# Fitting a minibinder to an ArsR family regulator

The binder covered a largely hydrophobic surface on a bacterial ArsR family transcriptional regulator, where the target's N-terminus, a middle stretch and its C-terminal helix came together. Charged side chains lined the rim.

Target sequence: MRLTILIWLTEPKKHFPPQQDGNLVEDGVCVGFITEKIGQSQPTVTTHMQTLAKAGLVTSKKIKNCVCYKRDAPSIDRFLGDLVGVLRRP

Starting binder, a helical protein of 73 residues: QKSASEILKILLKILEKAVEKLVKNAKNMSKSEKKKAVKILIRRAEILMVLSDDDADEEYEKLMKKMQKIAKQ

Here is the predicted structure of the unmutated complex.
Amino acid sequence: MRLTILIWLTEPKKHFPPQQDGNLVEDGVCVGFITEKIGQSQPTVTTHMQTLAKAGLVTSKKIKNCVCYKRDAPSIDRFLGDLVGVLRRP
Amino acid sequence: QKSASEILKILLKILEKAVEKLVKNAKNMSKSEKKKAVKILIRRAEILMVLSDDDADEEYEKLMKKMQKIAKQ
Repeated sequence: MRLTILIWLTEPKKHFPPQQDGNLVEDGVCVGFITEKIGQSQPTVTTHMQTLAKAGLVTSKKIKNCVCYKRDAPSIDRFLGDLVGVLRRP
Repeated sequence: QKSASEILKILLKILEKAVEKLVKNAKNMSKSEKKKAVKILIRRAEILMVLSDDDADEEYEKLMKKMQKIAKQ
């Protein structure tokens, strides 16, 4: 589930409707939209997002009364680059 | 497009190959080089465990034990 959420946050306009408050790309996706898409309880989804944030894979911002999450592109790029780079060395 | 499950299997295989290269190259590495390589790969294993919703924890733990053993040499 956590990887699926992260993939959606990479292309948020593709996976989520426009938000009334906050830009999907600049501010991230409100946890309410993530909850609706998954169909799990909001406490469970919040735990997923907090676990991803502790791992450094997402950042959060409060927009009005909603916490919005977006991917942390530098951290993801570093993780993938380091892992793939080991295999691509001549 | 690949599913999340397929992506995780590929990333685990990439991690396994990286650990295998570390094991094969350990004789030619300094103690400092081994510790640095191990630290990087352990962090990557931890991230993959998070992305896997803690599925396959036993496989990731086996890989981390291998890496820690090399760092002690």

All structures and outcomes described here were predicted by computer, not measured. Each mutant was built from the best design so far, called the parent sequence, and compared with it. Swaps always refer to the binder.

## Helices 1 and 2 around target F79

The first swap was E46H, at a helix 2 position with no lasting target contact. Against the parent sequence, predicted binding was a tie. Histidine found no partner either, which probably explained why removing the charge mattered so little.

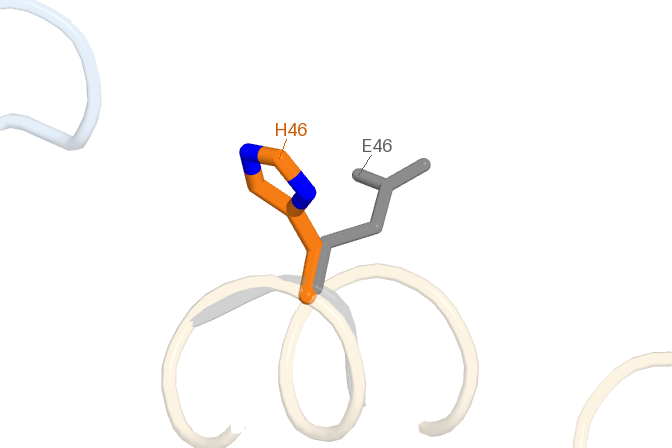
E46H, with no target residue near enough to draw; close-ups show the old side chain in gray, the new in orange and target residues in blue. The close-ups each come from a single predicted structure, whose polar contacts are dashed; the description keeps to bonds found in a majority of the models.

L11M replaced a helix 1 leucine that only grazed target L83. The swap proved a non-event for modelled binding and was set aside. The flexible methionine reached target F79 and L83, and binder I14 picked up target V86, but binder D53 stopped packing against target R2. These changes may have cancelled out.

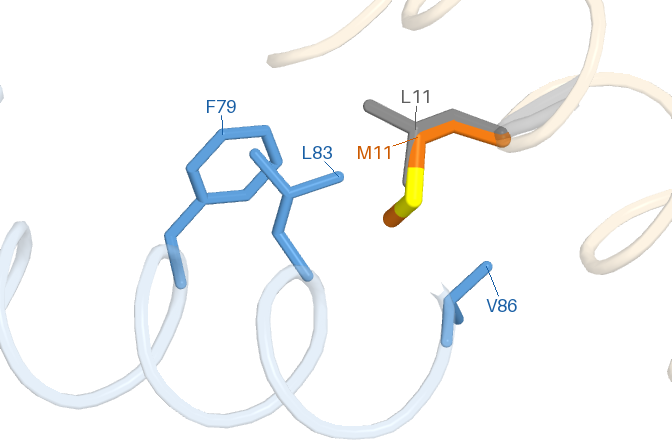
L11M beside target F79, L83 and V86, with the old binder laid onto the new pose.

The next mutant combined I14W, K17E and L48M. Binder I14 had rested on target L83 and L87, K17 had brushed target L87, and L48 had lain against target F79. In silico, affinity was on par with the parent sequence, which stayed. The binder shifted: W14 met target F79 and D82, M48 kept F79, and E17 had no regular partner. Binder L51 gained target L6 and F79, while binder R44 lost its salt bridge to target D82. One set of contacts seemed to have been traded for a comparable one.

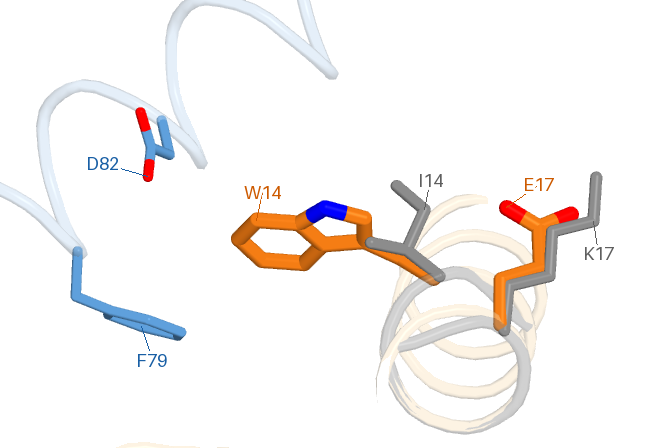
I14W and K17E with target F79 and D82, the old binder laid onto the new pose.

## The ends of the binding helices

K17M came with V50I and L51F. Besides K17's light touch on target L87, this involved the end of helix 2, where V50 packed against target T51 and A55 and hydrogen-bonded through its backbone to target R2, and L51 lay on target L3 and L57. The swaps left the binder less sticky in the prediction and were dropped. It could not be placed reliably. Larger side chains may have crowded the end of helix 2, though no swap was tested alone.

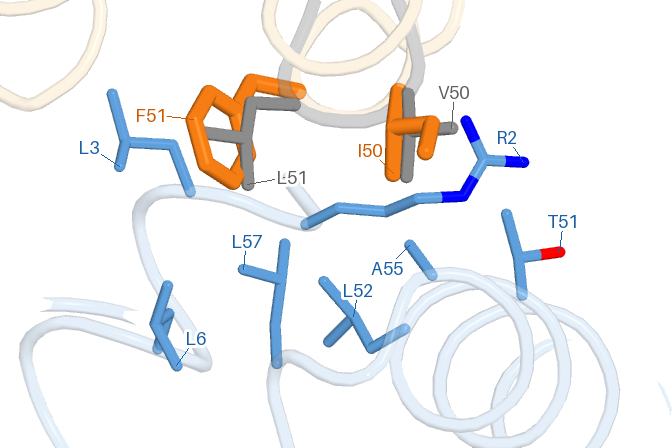
L51F and V50I among target R2, L3, L6, T51, L52, A55 and L57.

Another mutant carried L15S, K21Q and D53S. L15 had no persistent target contact, K21 hydrogen-bonded to the backbone of target V86, and the loop residue D53 bonded to the backbone of target M1 and R2 and formed a salt bridge with R2. In predicted binding, the advantage went to the parent sequence by a wide margin. No dependable pose emerged. Serine may have been too short to hold the target's N-terminus, or may have weakened the binder's own packing at position 15.

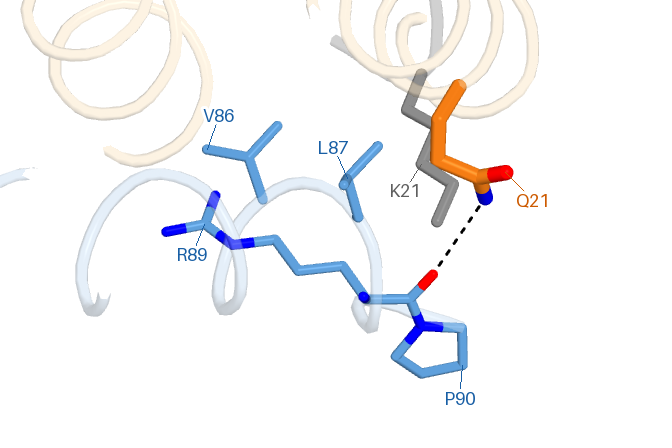
K21Q near target V86, L87, R89 and P90.

Q1H, L15M and I47M altered two residues without stable target contacts, along with I47, which sat on target L57 and F79. The combination was a loss for computed binding and was discarded. Its placement was uncertain, so contacts offered no explanation.

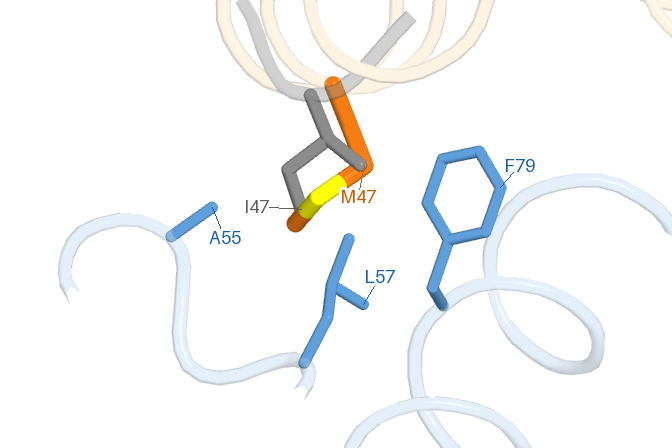
I47M beside target A55, L57 and F79.

A4T, I7V and A18K all fell in helix 1, where A4 and I7 touched target L3 and A18 touched target V86. Modelled affinity declined steeply relative to the parent sequence, which was retained. Again there was no trustworthy pose. Putting polar or charged groups against hydrophobic partners was a plausible cause, but the blame could not be divided.

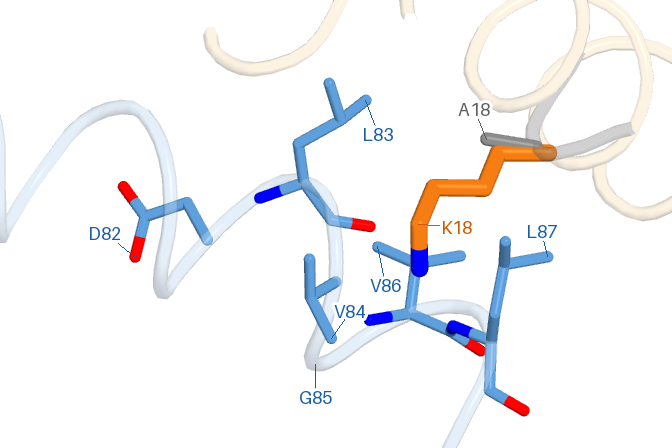
A18K against target residues D82 through L87, with the mutant laid onto the earlier design's pose.

L8I was joined by K21V and R43V. L8 packed on target L3, while K21 and R43 hydrogen-bonded to the backbones of target V86 and A55, respectively. This mutant was predicted to hold the target less tightly and went no further. I8 kept its partner, but V21 merely skimmed target V86 and V43 had no consistent contact. Valine's side chain cannot form hydrogen bonds, so losing those links together may have been the cost.

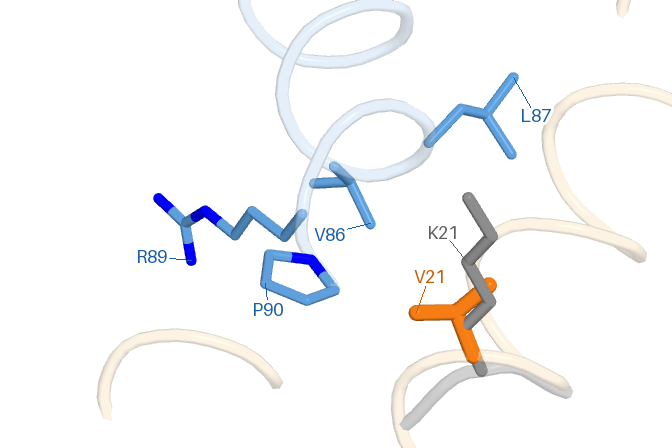
K21V near target V86, L87, R89 and P90.

## Facing target L3, V86 and D82

The following mutant combined Q1S, A4V and I40R. Q1 had no settled contact, A4 touched target L3, and I40 just reached target D82. Predicted binding favored the mutant, which became the parent sequence. V4 still packed on target L3, perhaps more fully than alanine, and neither S1 nor R40 had a steady partner. Arginine near acidic D82 may have helped electrostatically, but the contacts did not single out a cause.

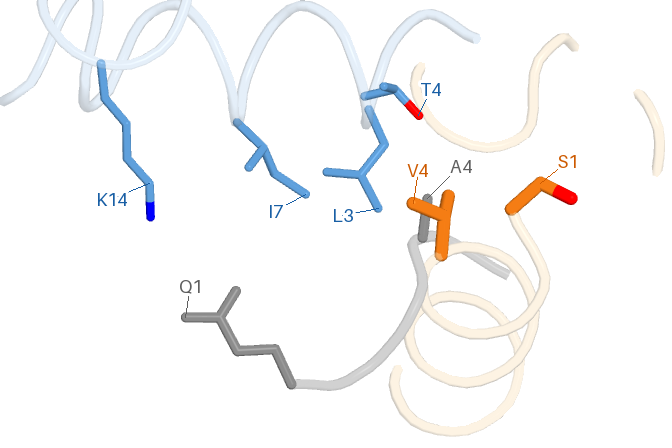
A4V and Q1S with target L3, T4, I7 and K14.

A18L enlarged the alanine resting on target V86. It made no appreciable difference to computed binding and was not kept. Leucine touched the same residue and nothing new, suggesting room for a larger hydrophobic group but little to gain from it.

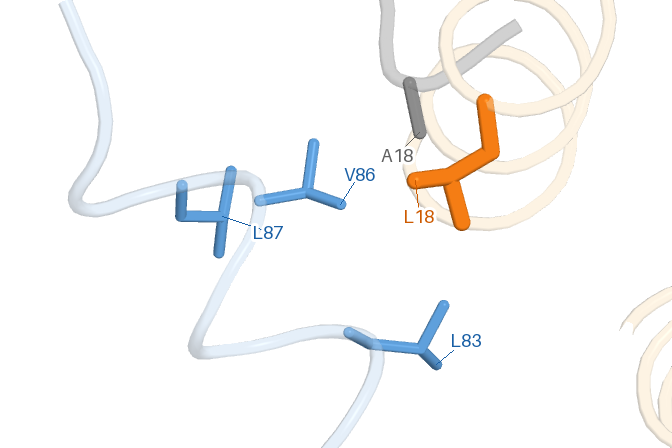
A18L beside target L83, V86 and L87.

R44N shortened a helix 2 residue that packed against target F79 and D82 and formed a salt bridge with D82. In silico, affinity improved, and the swap was carried forward. Asparagine kept that packing and hydrogen-bonded to target D82, although binder R43 lost its bond to target A55. A compact, neutral donor apparently suited this spot beside a phenyl ring better than a long, charged one.

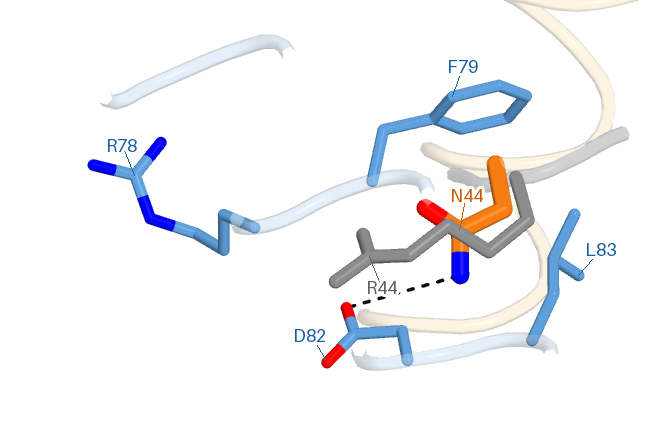
R44N among target R78, F79, D82 and L83.

L11M returned with D53E and K65R. L11 grazed target L83, D53 held the backbone of target M1 and R2 and paired with R2's charge, and K65 in helix 3 had no regular target contact. The mutant was predicted to be stickier and became the parent sequence.

M11 again reached target F79 and L83, and R65 remained unengaged. E53 kept the backbone bonds and packed on target M1 and R2, yet binder positions 53 and 54 both lost their salt bridges to R2. Binder R40 now lay against target D82, and binder L51 against target R2. Better packing may have outweighed the lost ion pairs. Since L11M alone had tied earlier, the credit belonged to the combination.

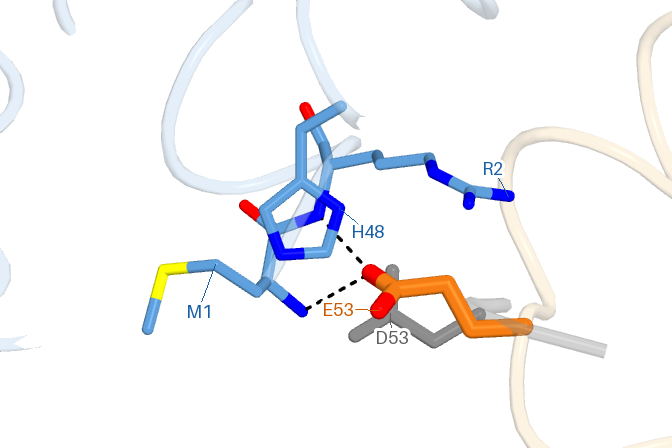
D53E with target M1, R2 and H48.

## The hydrophobic center and its polar rim

V4P, I14L and I47A changed three packing residues: V4 on target L3, I14 on target L83, V86 and L87, and I47 on target L57 and F79. The parent sequence had the advantage in modelled binding and remained. P4 still touched target L3, but L14 kept only target L87 and A47 only target F79. Binder M11 also let go of target L83, and binder K21's hydrogen bond moved from target V86 to L87. Thinner hydrophobic coverage was the likely cause.

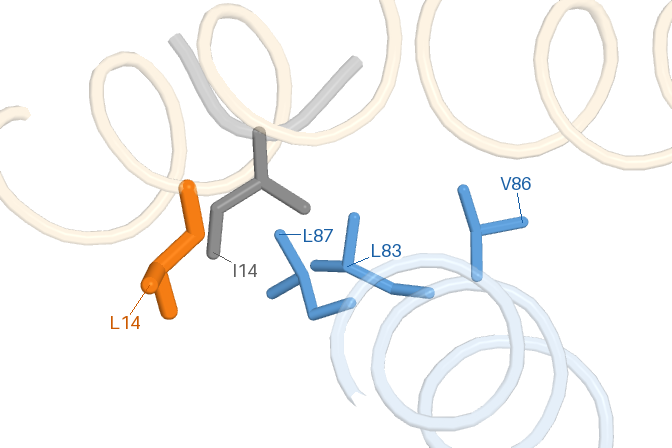
I14L beside target L83, V86 and L87.

R40A trimmed an arginine that by now packed against target R78 and D82 and formed a salt bridge with D82. It was a loss for predicted binding and was rejected. Alanine hardly reached target D82, binder N44 lost its hold on that residue, and binder K17 left target V86. R40 thus seemed both to grip the aspartate and to steady nearby contacts.

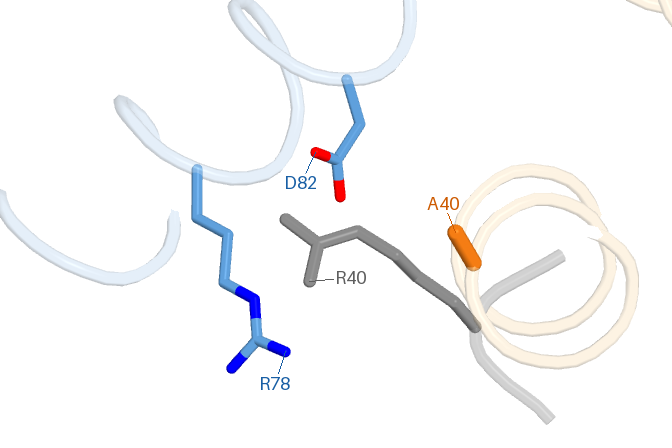
R40A with target R78 and D82.

N44E replaced the asparagine that touched target F79 and hydrogen-bonded to target D82. Computed affinity declined relative to the parent sequence, so N44 stayed. Glutamate kept the packing and bonded to the backbone of target L83, but put its negative charge close to target D82. Repulsion probably outweighed the new bond.

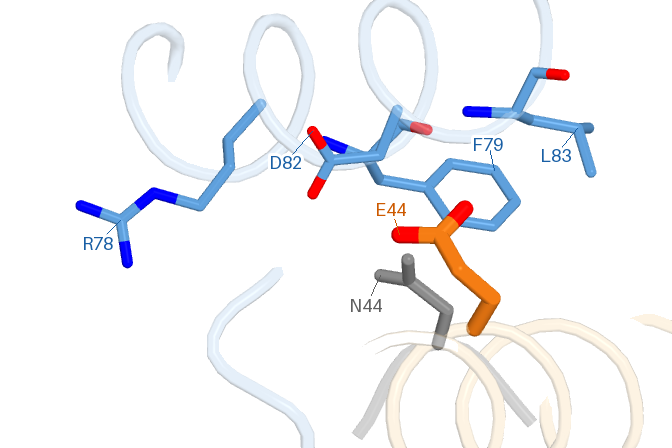
N44E among target R78, F79, D82 and L83.

V4Y, K21Q and I47V were made together. V4 touched target L3, K21 bonded to the backbone of target V86 and R89 and packed on target P90, and I47 covered target L57 and F79. The mutant was predicted to be no more or less sticky, and the parent sequence stood. Y4 spread across target L3, T4 and I7, V47 kept its partners, and Q21 only brushed the target's tail. Extra packing at one end may have offset the bonds lost at the other.

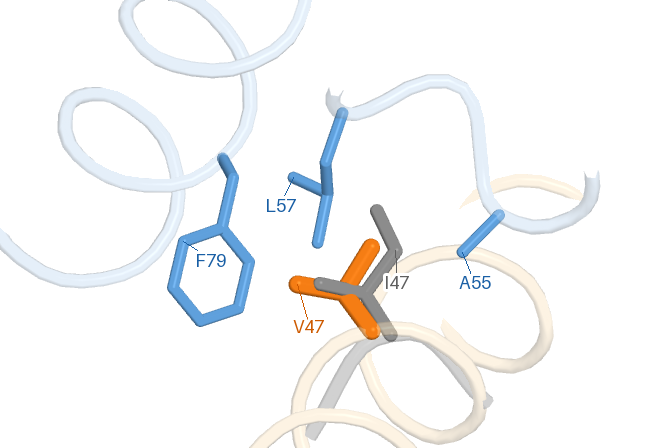
I47V beside target A55, L57 and F79.

## What the target surface asked for

The best design carried Q1S, A4V, L11M, I40R, R44N, D53E and K65R. It was predicted to bind far better than the starting binder, with a confidently modelled interface.

Final sequence: SKSVSEILKIMLKILEKAVEKLVKNAKNMSKSEKKKAVKRLIRNAEILMVLSEDDADEEYEKLMRKMQKIAKQ

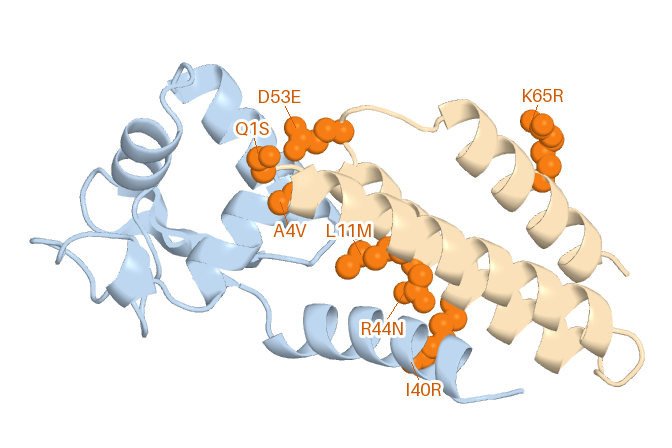
The final complex, with the target in pale blue, the binder in pale orange and side chains that differ from the start as orange spheres.

The predictions favored continuous hydrophobic coverage: binder V4, L8 and L51 on target L3; M11, I47 and L48 around target F79; and I14 and A18 along target L83, V86 and L87. Leucine at 18 was tolerated, as was valine at 47 in combination, but neither mutant brought a gain.

The clearest evidence, from single swaps, concerned target D82. Binder position 40 favored arginine over alanine, and position 44 favored neutral asparagine over either arginine or glutamate. At the edges, binder K21 bonded to the backbone of the target's tail, and binder E53 and the backbone of V50 held its N-terminus, where salt bridges appeared dispensable.

The predictions argued against an acid beside target D82. Less certainly, because the swaps came in groups, they also disfavored lysine at binder position 18, serine at 53, alanine at 47 and added bulk at 50 and 51.